Q: The target is signal recognition particle 19 kDa protein from a Thermoplasmatota archaeon, and the binder is a nanobody.

Target sequence: MVRKERKTWIIYPEYFDKSKSRSEGRRVPTELSVSSPKLKEIGAILDSLDIPNRLEKYQHHPASWYEGNGRVFIPKQKGSKQEILKIIAEKLKERKKEQ

Starting nanobody: QVQLQESGGGLVQAGGSLRLSCAASGSISINDELGWYRQAPGKQRELVAAIRPGHRPKYANSVKGRFTISRDNAANTVYLQMNSLKPEDTAVYYCNVQRYVSPDEAYEYWGQGTQVTVSS

Where do they meet?

A: The site includes the target's strand from Arg6 to Ile10, which pairs with the binder's CDR3 backbone, and strand residues Arg54, Glu56, Arg71 and Phe73. Numbering is sequential along each chain, not an antibody scheme. All structures and binding effects here are computed, not measured.

Q: Each trial edits the binder and is compared with the incumbent, the best design so far. What about tryptophan in place of Pro103 and aspartate in place of Glu108, both in CDR3?

A: Pro103 grazes target Ile10 and Tyr12; Glu108 lies against target Thr8 and forms a salt bridge with Arg54. Predicted affinity falls. No reliable pose emerges, though the shorter aspartate might struggle to reach Arg54.

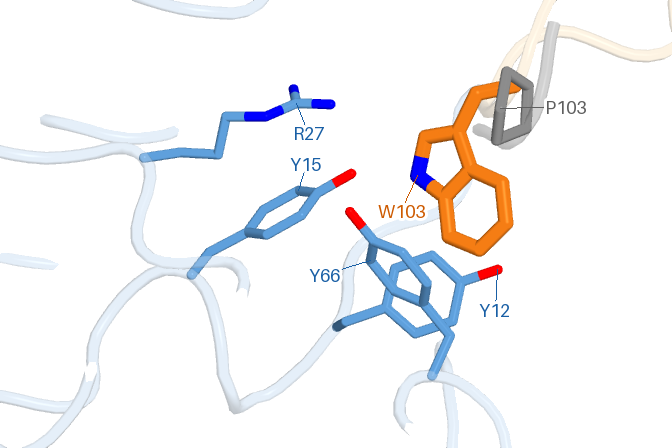
Tryptophan at 103, overlaid on the earlier pose near target Tyr12 and Tyr15, with the old side chain gray, the new orange and target residues blue. Throughout, dashed lines are the polar contacts of just the one model drawn; only those that persist from model to model count as bonds in the text.

Q: Tyrosine in place of Ala106, with asparagine in place of Tyr107?

A: Ala106 pairs backbones with target Thr8, and Tyr107 rests against target Glu5 and Lys7. The modelled interaction gets weaker. The pose is uncertain; tyrosine may crowd the paired strands, or asparagine may cover too little surface.

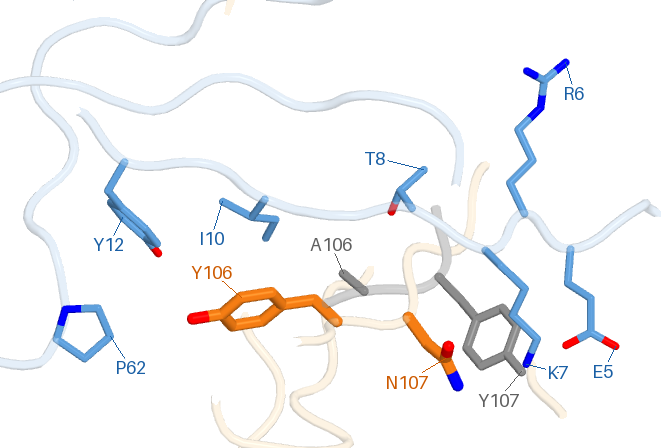
Tyrosine at 106 and asparagine at 107, with target Glu5, Lys7 and Thr8.

Q: Threonine in place of Pro103, with proline in place of Glu105?

A: Pro103 makes only glancing contact, while Glu105 touches target Trp9 and forms a salt bridge with Lys7. The predicted loss is large, with no trustworthy pose. Proline restricts the backbone and lacks an amide hydrogen, so it could distort this strand-pairing segment.

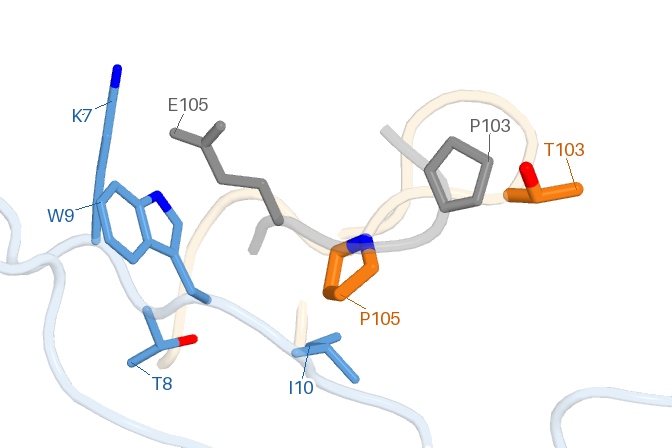
Proline at 105 and threonine at 103, overlaid on the earlier pose beside target Lys7 to Ile10.

Q: Valine in place of Lys58 in CDR2, with arginine in place of Pro103?

A: Lys58 leans on target Tyr58, close to the similarly charged Arg71; Pro103 skims target Ile10 and Tyr12. Predicted affinity rises, making this the incumbent. Val58 has no steady contact, while Arg103 makes a backbone hydrogen bond to target Tyr12 and lies against Trp65. Less repulsion or the added contacts could be responsible.

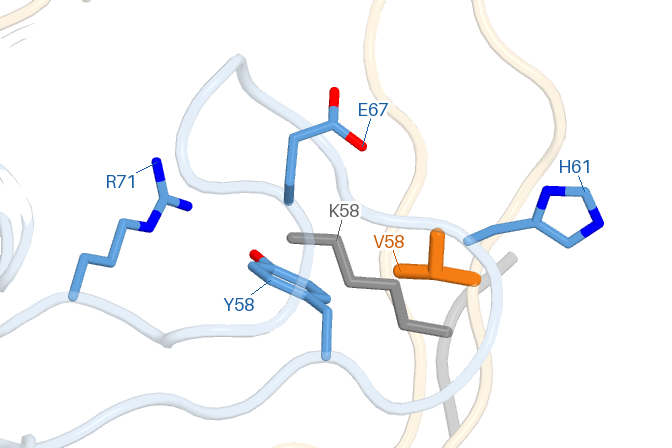
Valine in place of Lys58, with target Tyr58 and Arg71.

Q: Tyrosine in place of Arg52 in CDR2, with tryptophan in place of Tyr100 in CDR3?

A: Arg52 has no steady partner here; Tyr100 touches target Ile10 and hydrogen-bonds to Arg71. The modelled interaction gets much weaker. No dependable pose shows why, but tryptophan is bulkier and lacks tyrosine's hydroxyl.

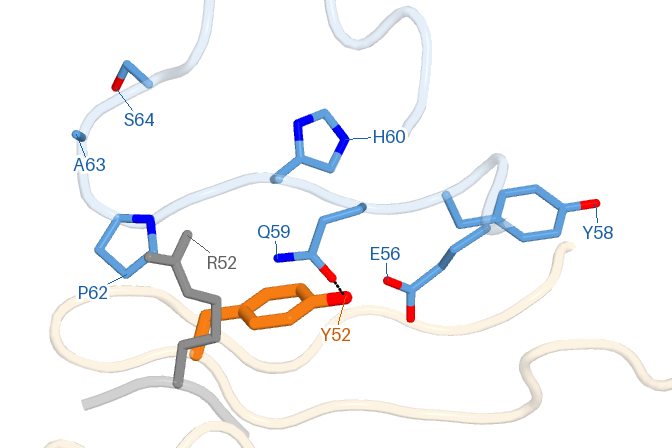
Tyrosine in place of Arg52, with target Glu56, Tyr58 and His60.

Q: Histidine in place of Tyr109 in CDR3?

A: Tyr109 sits against target Glu5. Predicted affinity is essentially unchanged, so the incumbent stays. Histidine keeps that contact and adds a hydrogen bond, while binder Tyr37 loses its packing against target Arg54, perhaps an even trade.

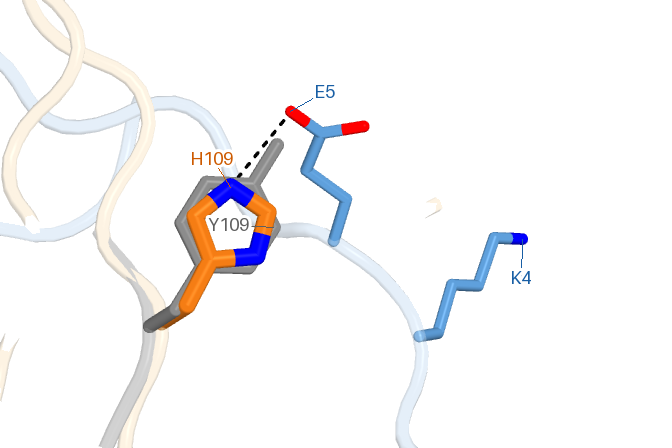
Histidine in place of Tyr109, with target Lys4 and Glu5.

Q: Threonine in place of Arg56 in CDR2?

A: Binder Arg56 meets target His61 in the starting design but has no steady contact in the incumbent. The variant is level by the score and is not kept. Threonine finds no partner either, which probably explains the tie.

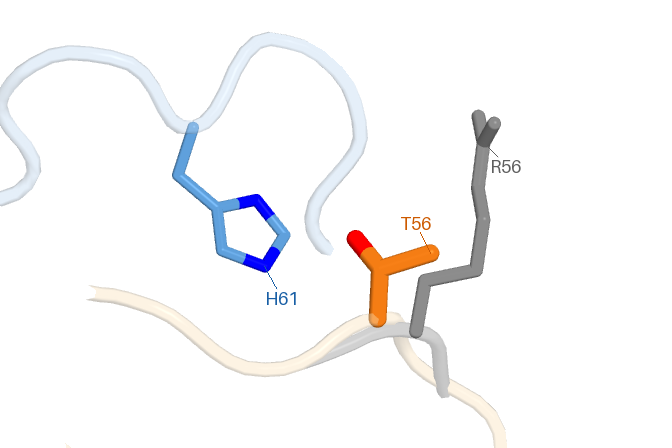
Threonine in place of Arg56, with target His61.

Q: Lysine in place of Glu105, with isoleucine in place of Tyr109?

A: Glu105 contacts target Lys7 and Trp9, and Tyr109 contacts target Glu5. The result is a predicted loss. Ile109 still touches Glu5, but Lys105 retains only Trp9. Placing a positive charge near target Lys7 is a plausible cause, though the edits are not separated.

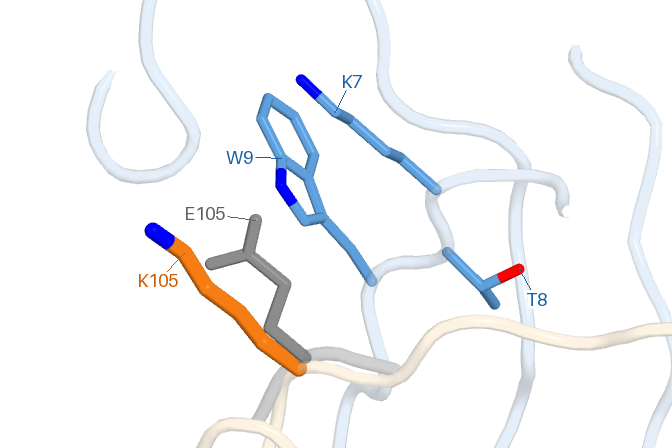
Lysine in place of Glu105, with target Lys7, Thr8 and Trp9.

Q: Arginine in place of Val58, with aspartate in place of Arg103?

A: Val58 holds nothing steadily, while Arg103 engages target Tyr12 and Trp65. The modelled interaction stays about the same, and the incumbent remains. Arg58 forms a salt bridge with target Glu56 and touches Tyr58, despite nearby Arg71; Asp103 only brushes target Ile10 and Tyr12. The effects may cancel, so positive charge at 58 is not necessarily harmful.

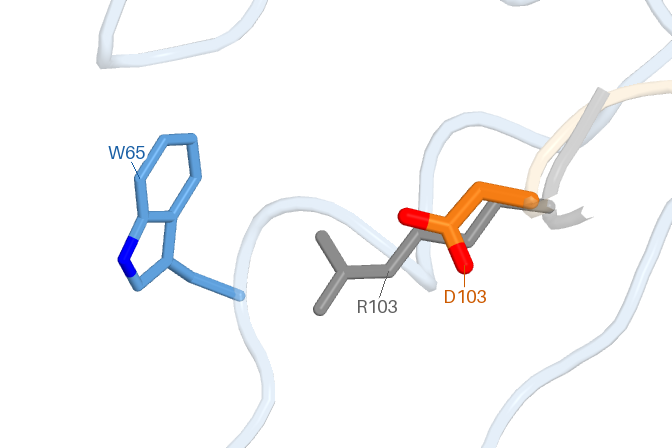
Aspartate in place of Arg103, with target Trp65.

Q: Glutamine in place of Arg52?

A: Arg52 still lacks a steady partner. Predicted affinity hardly moves, and the edit is dropped. Glutamine touches target His60 and hydrogen-bonds to the His61 backbone, possibly offset by binder Tyr37 losing its packing against target Arg54.

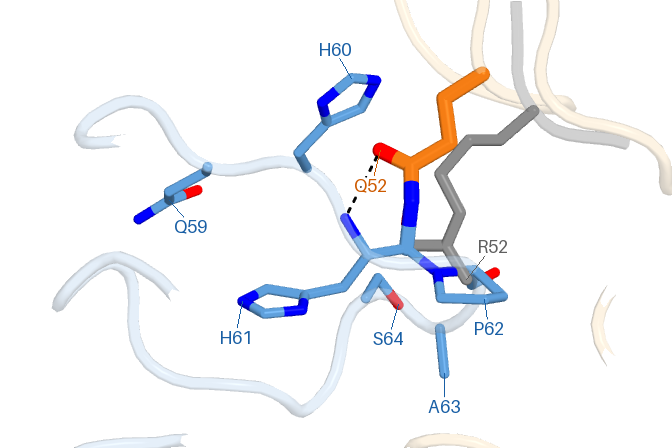
Glutamine in place of Arg52, with target His60 and His61.

Q: Leucine in place of Pro57 in CDR2, with leucine in place of Glu105?

A: Pro57 makes no steady contact; Glu105 touches target Trp9 and pairs with the charge of Lys7. This variant is superior by the score and becomes the incumbent. Leu57 finds no partner, and Leu105 only skims target Lys7 to Ile10. The contacts don't explain the gain, but the salt bridge appears dispensable.

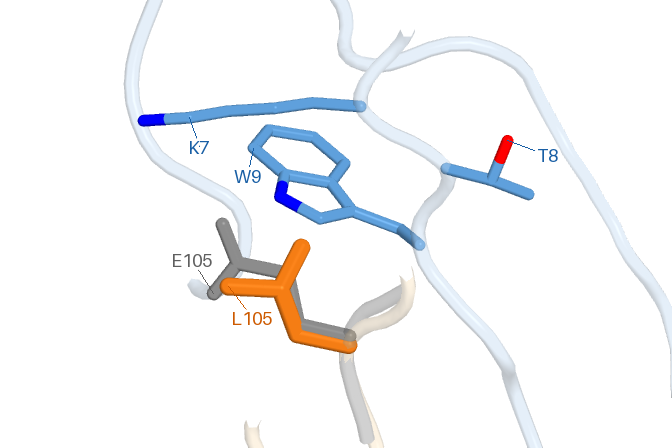
Leucine in place of Glu105, with target Lys7, Thr8 and Trp9.

Q: Leucine in place of Gln98 in CDR3?

A: Gln98 rests on target Phe73. Predicted affinity rises, and the edit is carried forward. Leucine keeps that contact, while binder Asp104 regains its packing against target Ile10 and its salt bridge with Lys81. A nonpolar side chain probably suits the aromatic ring better than an amide that must shed water.

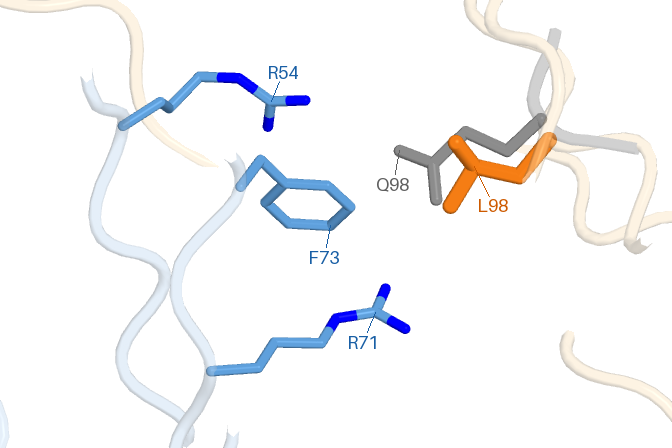
Leucine in place of Gln98, with target Arg54, Arg71 and Phe73.

Q: Isoleucine in place of Val101, with valine in place of Ala106, both in CDR3?

A: Val101 has no steady contact, and Ala106 holds target Thr8 through its backbone. The modelled interaction gets stronger, so both join the incumbent. Ile101 reaches target Lys7; Val106 keeps the pairing and nestles against target Thr8 and Ile10, although binder Tyr100 loses touch with Ile10. Added nonpolar contact probably helps, and valine favors strand geometry, but neither edit can be credited alone.

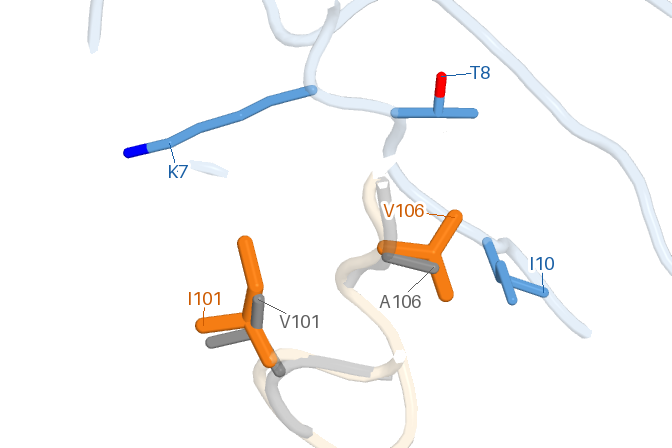
Valine at 106 and isoleucine at 101, with target Lys7, Thr8 and Ile10.

Q: Glutamate in place of Val106, with glutamine in place of Glu108?

A: Val106 covers target Thr8 and Ile10; Glu108 hydrogen-bonds to Thr8 and forms the salt bridge with target Arg54. Predicted affinity falls sharply. Both replacements make new hydrogen bonds, but that salt bridge disappears, as does binder Asp104's backbone pairing with target Ile10. Those losses, plus a charge against nonpolar Ile10, probably outweigh the additions.

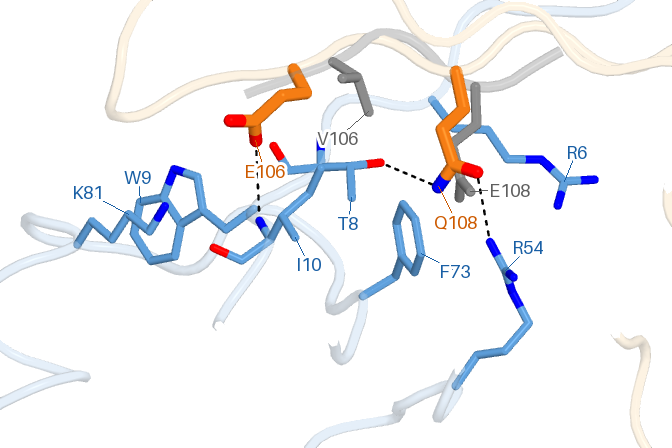
Glutamate at 106 and glutamine at 108, with target Thr8, Ile10 and Arg54.

Q: Serine in place of Val106, with glutamate in place of Tyr107?

A: Val106 lies against target Thr8 and Ile10, and Tyr107 against target Glu5 and Lys7. The variant is inferior by the score. Glu107 gains a salt bridge with Lys7, but Ser106 keeps only its backbone pairing, and binder Asp104 lets go of target Ile10. The new charge pair seemingly cannot repay those losses.

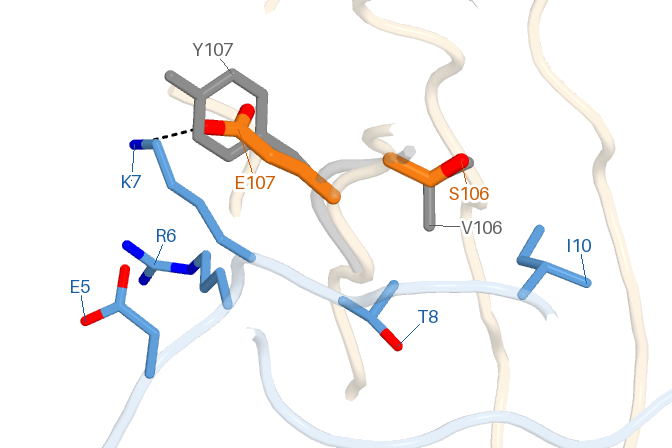
Serine at 106 and glutamate at 107, with target Lys7, Thr8 and Ile10.

Q: Tyrosine in place of Glu33 in CDR1, with arginine in place of Tyr100?

A: Both old residues hold target Arg71, Glu33 by a salt bridge and Tyr100 by a hydrogen bond. A large predicted loss follows, and the pose shifts. Tyr33 only grazes target Arg71, and Arg100 only brushes target Tyr12. Removing both of those bonds to Arg71 is the likely cause.

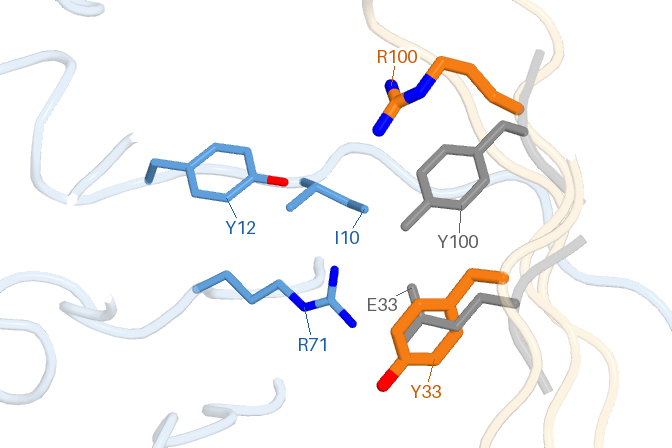
Tyrosine at 33 and arginine at 100, with target Tyr12 and Arg71.

Q: Which design is best overall?

A: The incumbent carrying Leu57, Val58, Leu98, Ile101, Arg103, Leu105 and Val106. It is far superior to the start by the score, and its predicted interface is confident.

Final nanobody: QVQLQESGGGLVQAGGSLRLSCAASGSISINDELGWYRQAPGKQRELVAAIRPGHRLVYANSVKGRFTISRDNAANTVYLQMNSLKPEDTAVYYCNVLRYISRDLVYEYWGQGTQVTVSS

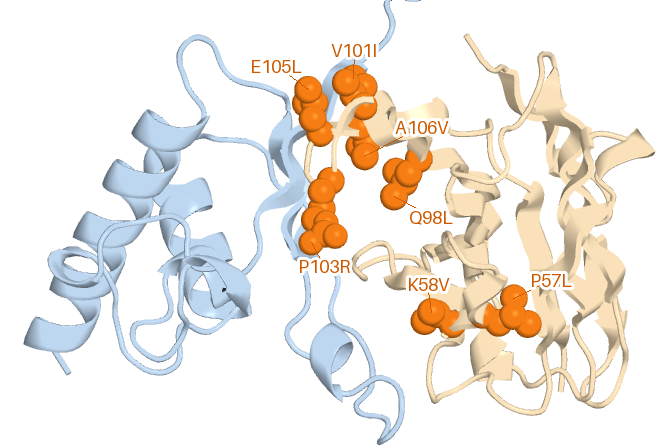
The final complex, target pale blue and binder pale orange, with side chains that differ from the start as orange spheres.

Q: What does this target want from a binder?

A: The predictions favor a CDR3 that pairs with the target's strand, through binder 106 at Thr8 and binder 104 at Ile10. They favor aliphatic side chains there and nearby: leucine at 98 on target Phe73 has the clearest support, while Ile101, Leu105 and Val106 come from paired edits. Binder Tyr107 covers target Glu5 and Lys7.

Polar partners complete the modelled interface: binder Glu33 and Tyr100 for target Arg71, binder Glu108 for target Arg54, and binder Asp104, never edited, for target Tyr15, Arg27 and Lys81. Binder positions 52, 56 and 109 each tolerate a substitution.

With the caution that each comes from a paired edit, the predictions favor avoiding proline or lysine at 105, bulky or polar residues at 106, and replacements for Glu33, Tyr100, Tyr107 or Glu108.